The binder covers a mostly helical face of a bacterial PTS EIIA type-2 domain-containing protein. Along this surface, methionine, leucine and alanine side chains lie among polar and charged ones, bordered by loops and by histidines from neighboring strands.

The target sequence is MEKWDRILHASNVLMDLKAQRNFDAIRELASVLTDDGIVPDQKRFLADLIQREQQASTGIGKGVAVPHTHEDTIDRQLLAIGISQEGVDFASPDGAPVHIVALLATPRKHQKLHMELLAALSRLLQHEEVRERLINAADSAEVVEIFRQKR

The starting design, a 63-residue minibinder that meets the target with two helices, is SDDDMSEGERAEFREELRQQIEELIREFREELAEDPDMTDEEKAEWARNVAELHYEVLDELFQ

The predicted pose of the binder on its target:
């Protein structure tokens, strides 16, 4: 719960992905991260994400994809969440379109943090109720609140 | 980084991360086993896809 506060803000959430194919969705969503100068080499960052997706789809089924890369020029972990109403073709293993795209990038020296974030995303997104709430969220602030869930 | 680690040190670190993946997957399976809304097939499919993604990422980090 508290880890989401450091890495996910409303400004990293794109509520209406328009892309219909995985590579276009990655480009569209990555733009959310590159506008603040946090990513010094925007062309390299995007190329690394696309190259990784070309090697193998990051769709994991049930409407979820996790495009990702390790990136030497950033100094902290980055996360962006994209919500698609129409769905994105990620060639997912269950054949379903993707409605929730979690794009993550981690400095190469922080391999443990990369694996920990991936695990946290997988744990949260395994629940159908959570996926439905994200797809039906009214705005970026609600998406962030769903991740933050109090217990 | 790669530049600062010997091959032996890299292999030990990779094995440490692999063991952490195994522990996380075991925890996921325990949590899924208690989920009344998923069929056994759905639980197995999700666990397989998550595990596969984690191992792909591990390989990427140590290429």
């Amino acid at each position: 719960m508290e880890k989401w506060d450091r890495i996910l803000h409303a400004s990293n959430v794109l509520m209406d992905l328009k892309a219909q194919r995985n590579f276009d969705a990655i480009r569209e969503l990555a733009s959310v991260l590159t506008d603040d100068g946090i990513v010094p080499d925007q062309k390299r960052f995007l190329a690394d994400l696309i190259q990784r997706e070309q090697q193998a789809s990051t769709g994991i089924g049930k409407g979820v994809a996790v495009p990702h890369t390790h990136e030497d020029t950033i100094d902290r972990q980055l996360l962006a969440i994209g919500i698609s109403q129409e769905g994105v073709d990620f060639a997912s293993p269950d054949g379903a379109p993707v409605h929730i795209v979690a794009l993550l990038a981690t400095p190469r020296k922080h391999q443990k943090l990369h694996m920990e974030l991936l695990a946290a995303l997988s744990r949260l997104l395994q629940h159908e109720e959570v996926r439905e709430r994200l797809i039906n969220a009214a705005d970026s602030a609600e998406v962030v609140e769903i991740f933050r869930q109090k217990r | 980084s790669d530049d600062d680690m010997s091959e032996g040190e890299r292999a030990e670190f990779r094995e440490e991360l692999r063991q952490q993946i195994e522990e996380l997957i075991r925890e996921f399976r325990e949590e899924l086993a208690e989920d009344p809304d998923m069929t056994d097939e759905e639980k197995a499919e999700w666990a397989r896809n998550v595990a596969e993604l984690h191992y792909e990422v591990l390989d990427e980090l140590f290429q």

All structures and binding effects described here are computed, and none is measured. Each step makes one or more replacements in the baseline, meaning the best design so far, and they are carried forward only if the variant ranks above it.

The V57L variant, modelled in complex with the target, is seemingly a weaker binder. In the baseline, V57 of the binder's second helix rests against target H68, H114 and M115. The variant cannot be placed reliably, so it is only an inference that the longer leucine crowds this site.

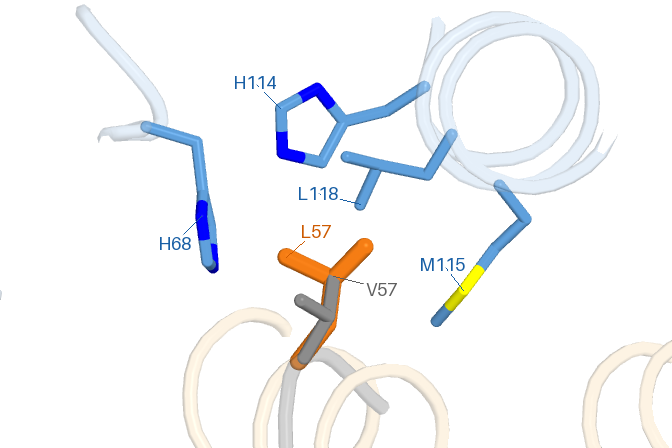
V57L is shown with the old side chain in gray, the new one in orange, and target H68, H114, M115 and L118 in blue. Throughout, dashed lines are the polar contacts of just the one model drawn; the text goes by what most predictions agree on, which may be fewer bonds.

The binder bearing I21P is predicted to stick to the target less well than the baseline. Binder I21 lies in the first helix, against target M115. No dependable complex emerges with proline, which lacks a backbone amide hydrogen and probably disturbs the helix.

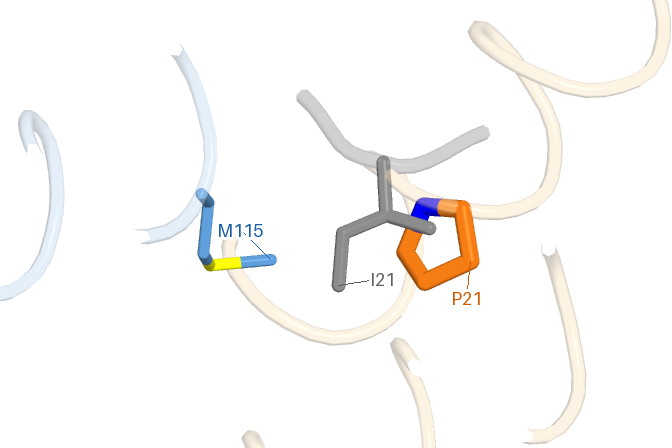
I21P is shown beside target M115.

Our calculations indicate that L32I+L53A disfavors complex formation. Binder L32, in the first helix, touches target Q126, while L53, in the second, meets target V66 and L118. Isoleucine branches closer to the backbone and alanine offers less nonpolar surface, but the variant's placement is uncertain and neither replacement can be blamed alone.

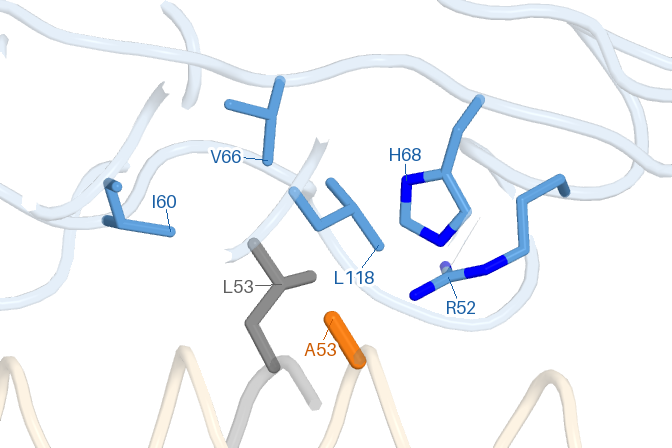
L53A is shown with target R52, I60, V66, H68 and L118.

Modelled with the target, V50A+L61V appears to be a weaker binder. Both replacements shorten side chains on the second helix, where V50 contacts target S122 and L61 contacts target H70 and Q111. Packing may be lost at either site, although the model is too uncertain to show it.

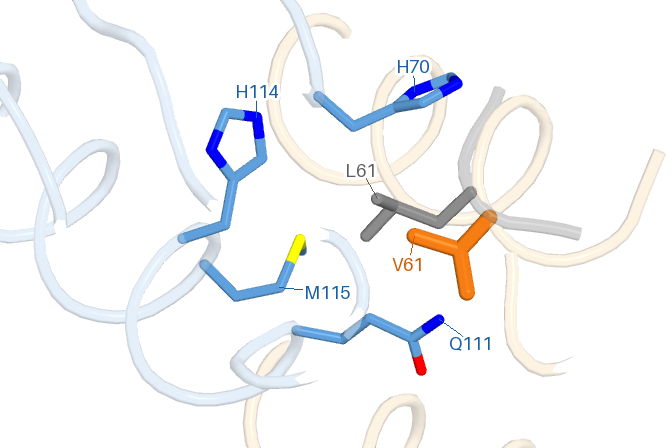
L61V is shown with target H70, Q111, H114 and M115.

The binder bearing L17F+H54M is expected to hold the target about as well as the baseline, which is retained. L17 in the first helix lies against target K112. H54 in the second meets target M115, L118 and A119, and hydrogen-bonds to the A119 backbone. Phenylalanine and methionine might preserve some packing, but without a trustworthy bound arrangement this is weak evidence of tolerance.

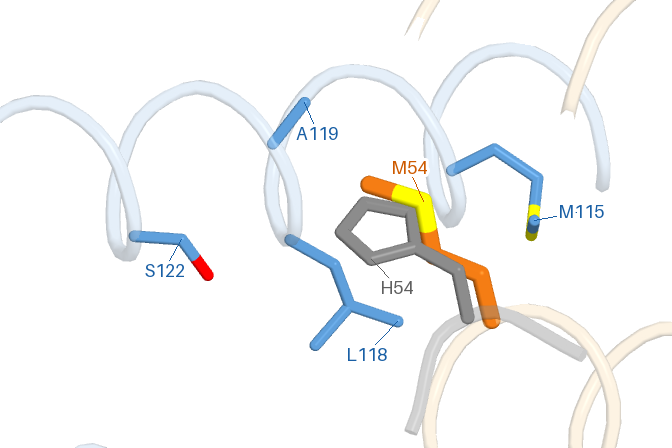
H54M is shown with target M115, L118, A119 and S122.

By our calculations, N49Y works against complex formation. N49, on the binder's second helix, touches target loop residue I60 and hydrogen-bonds to its backbone. The much larger tyrosine is unlikely to reproduce that geometry, though its own contacts remain unresolved.

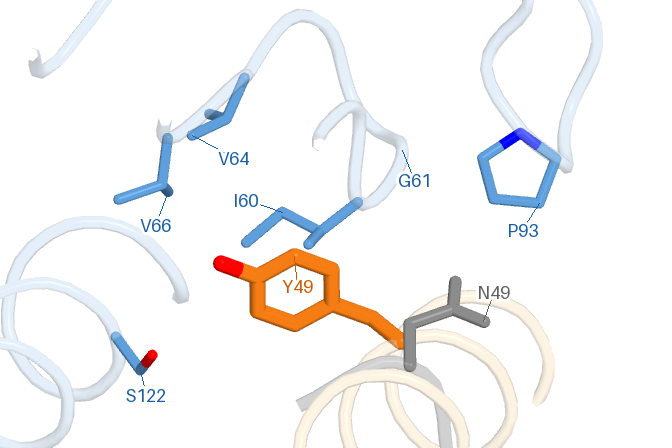
N49Y is overlaid on the earlier design's pose, near target I60, G61, V64, V66, P93 and S122.

The D35N variant, modelled in complex, is seemingly a much stronger binder and becomes the baseline. In the loop between the binder's helices, D35 only grazes target H127, whereas N35 hydrogen-bonds to both the backbone and the side chain of target Q126. An amide can donate hydrogen bonds where a carboxylate cannot, which plausibly explains the gain. Elsewhere, binder E16 gains a salt bridge to target K112, and binder L24 and E31 gain packing against target M115 and R123, respectively. Binder H54 loses its bond to the target's A119 backbone, and binder V57 leaves target H68 and H114.

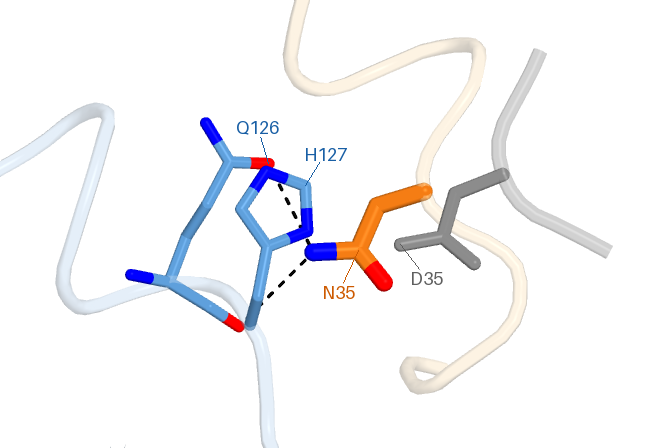
D35N is shown beside target Q126 and H127.

The binder bearing L53E is predicted to stick far less well than this new baseline, in which binder L53 lies against target I60 and L118. The variant has no reliable docking arrangement, but a carboxylate among these nonpolar groups would probably be costly to strip of water.

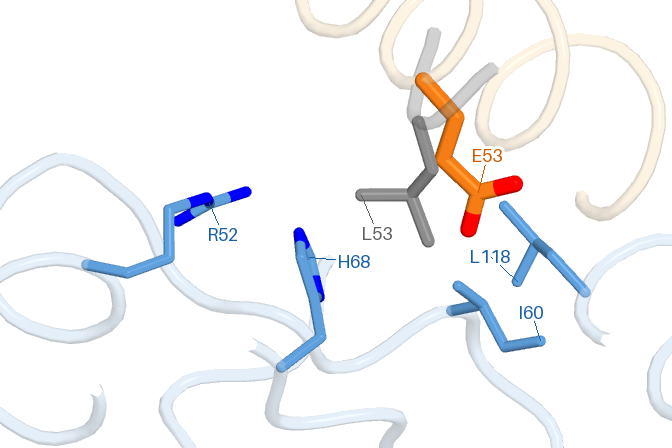
L53E is overlaid on the earlier design's pose, near target R52, I60, H68 and L118.

Our calculations indicate that V50H strongly disfavors the complex. Histidine keeps the valine's contact with target S122 and adds a hydrogen bond to it, yet binder E16 loses its salt bridge to target K112 and binder E56 its packing against target R52. The larger ring may shift the binder at a cost that the new bond does not repay.

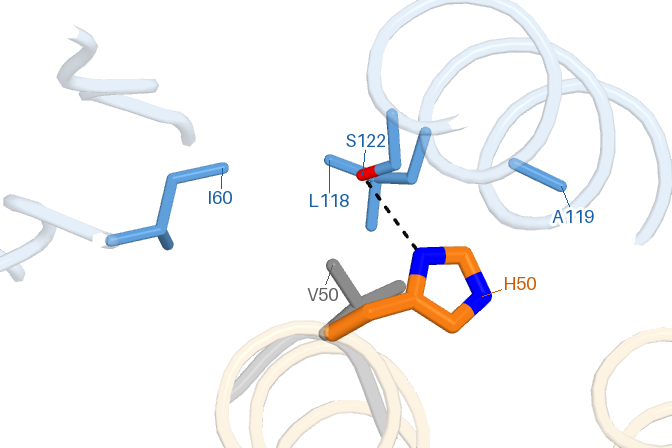
V50H is shown with target I60, L118, A119 and S122.

In the model, W46G+V57T is apparently a far weaker binder. W46, on the second helix, spans target I60, G61, K62, V64, S122, L125 and Q126, while binder V57 now touches target Q111. Glycine removes the broad indole ring and tends to loosen helices, and threonine adds polarity. The variant's position is unresolved, and this step cannot separate the two effects.

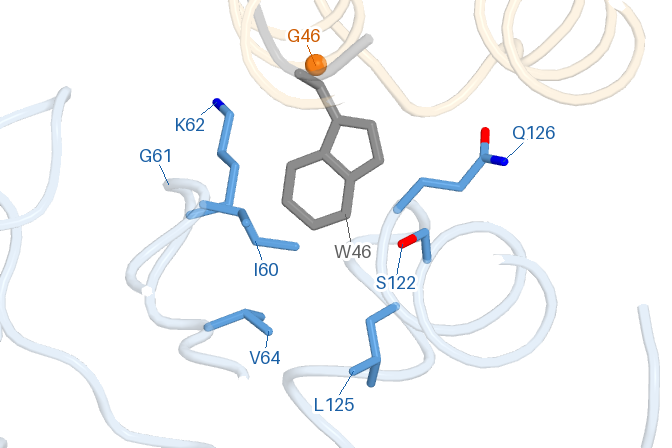
W46G is overlaid on the earlier design's pose, near target I60, K62, V64, S122, L125 and Q126.

The binder bearing E42L is expected to hold the target far more weakly than the baseline. E42, early in the second helix, lies against target K62 and forms a salt bridge with it. Leucine cannot pair with that charge, a likely cause of the decline, although no dependable structure supports the inference.

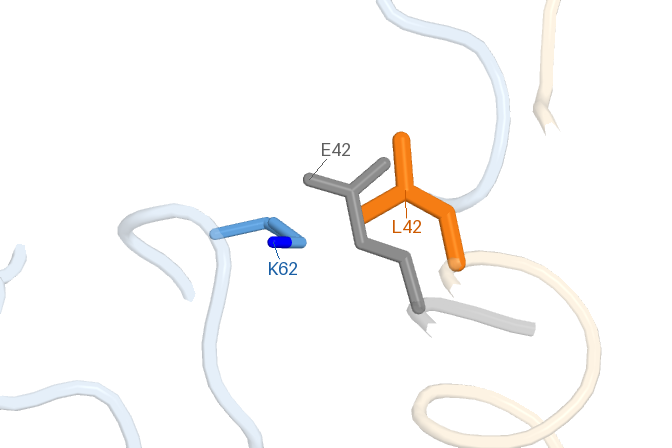
E42L is shown beside target K62.

Our calculations find that W46A greatly disfavors complex formation. The variant cannot be confidently positioned, but this time the tryptophan is replaced alone, and by a residue that suits helices. The likeliest loss is therefore the ring that bridges the target's I60 loop and its S122 to Q126 helical stretch, which also fits the result with glycine.

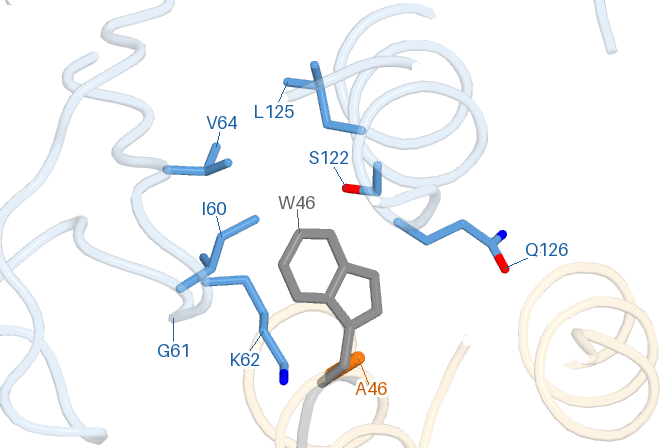
W46A is overlaid on the earlier design's pose, near target I60, K62, V64, S122, L125 and Q126.

The F28L variant, modelled with the target, seems a much stronger binder and is carried forward with D35N. F28 in the first helix contacts target S122 and R123, while leucine keeps only R123. The smaller side chain may let this helix settle better, since binder L17 gains target Q111, binder L24 gains target A119, and binder Q20 hydrogen-bonds to the target's K112 backbone. On the second helix, E56 and V57 give up packing against target R52 and Q111, respectively.

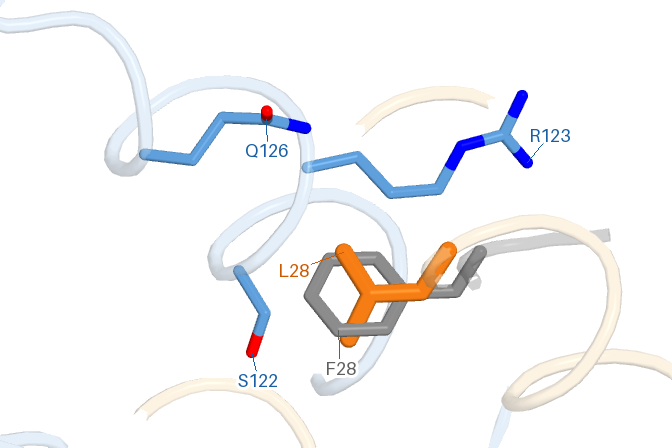
F28L is shown with target S122, R123 and Q126.

The binder bearing L53S is predicted to stick about as well as the baseline, so leucine stays. Binder L53 now rests on target T58, I60 and V66, whereas serine merely brushes target I60, H68 and L118. This packing seems dispensable in the present baseline, suggesting that the earlier glutamate suffers more from its charge than from the loss of leucine.

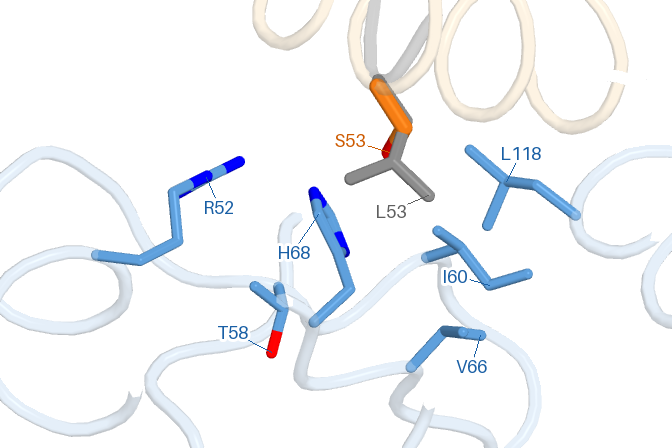
L53S is shown with target R52, T58, I60, V66, H68 and L118.

Our calculations indicate that E56R+L61I favors complex formation, and both second-helix replacements enter the baseline. Binder E56 forms a salt bridge with target R52, whereas R56 lies against target R52 and A56, bringing like charges close. Binder I61 keeps the leucine's contacts with target H70 and Q111. These contacts do not readily explain the gain, and neither replacement can be credited alone.

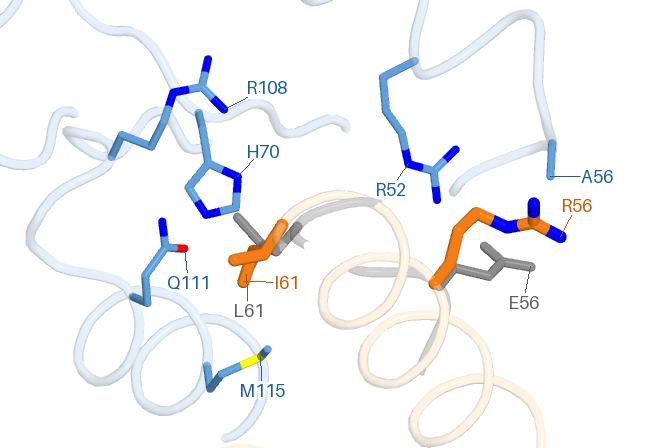
E56R+L61I is shown with target R52, A56, H70, R108, Q111 and M115.

Modelled in complex, L17D+M38Q is seemingly a far weaker binder. Binder position 17 trades packing against target Q111 and K112 for a salt bridge to K112. In the binder's loop, M38 contacts target K62 and Q126, but glutamine scarcely reaches K62. Binder Q20 also loses its hold on target K112 and M115, although binder F13, L24 and E31 gain contacts. Lost nonpolar packing at either replaced position may outweigh the new interactions.

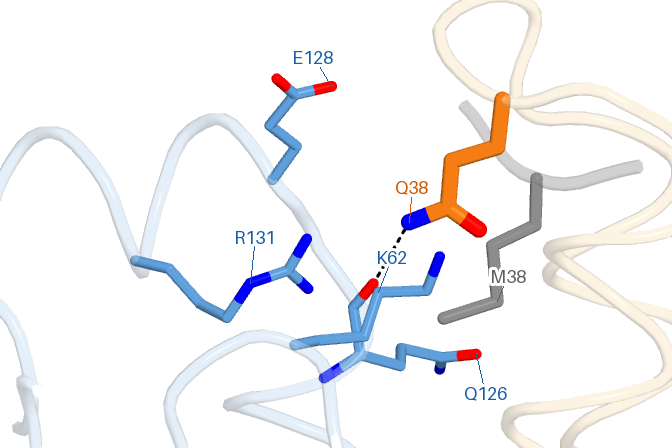
M38Q is shown with target K62, Q126, E128 and R131.

The binder bearing I21F is predicted to stick less well than the baseline. Isoleucine sits against target M115, which phenylalanine only skims, while binder L58 picks up a contact with it. Together with the proline result, this suggests that an aliphatic side chain on a regular helix fits here best.

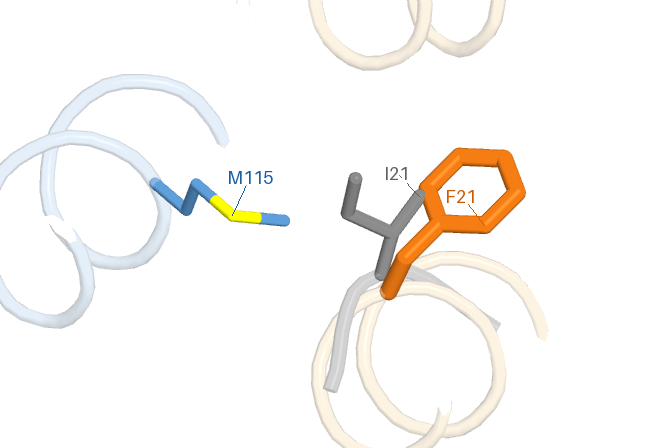
I21F is shown beside target M115.

The best design overall carries F28L+D35N+E56R+L61I. It ranks far above the start in predicted binding, and its interface is modelled with confidence.

Its sequence is SDDDMSEGERAEFREELRQQIEELIRELREELAENPDMTDEEKAEWARNVAELHYRVLDEIFQ

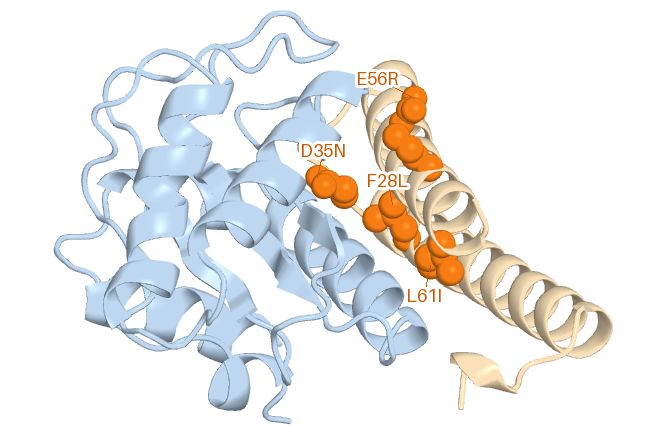
The final complex is shown with the target in pale blue, the binder in pale orange, and side chains that differ from the start as orange spheres.

For this target, the predictions favor a binder with tryptophan at position 46 to span the target's loop and helix, an acidic side chain at 42 to pair with target K62, and compact amides at 35 and 49 to hydrogen-bond to target Q126 and the I60 backbone. On the first helix, they prefer aliphatic side chains to phenylalanine at 21 and 28, facing target M115 and R123. Valine is the best of the residues tried at 50 and 57. Support for binder L17, M38, R56 and I61 comes only from paired replacements and is less certain.

The predictions argue against proline at 21, a small residue at 46, the bulkier replacements tried at 49, 50 and 57, and negative charge at 53, where serine is tolerated. They also caution against valuing a new hydrogen bond or salt bridge in isolation, since either can accompany much weaker predicted binding when contacts elsewhere are lost.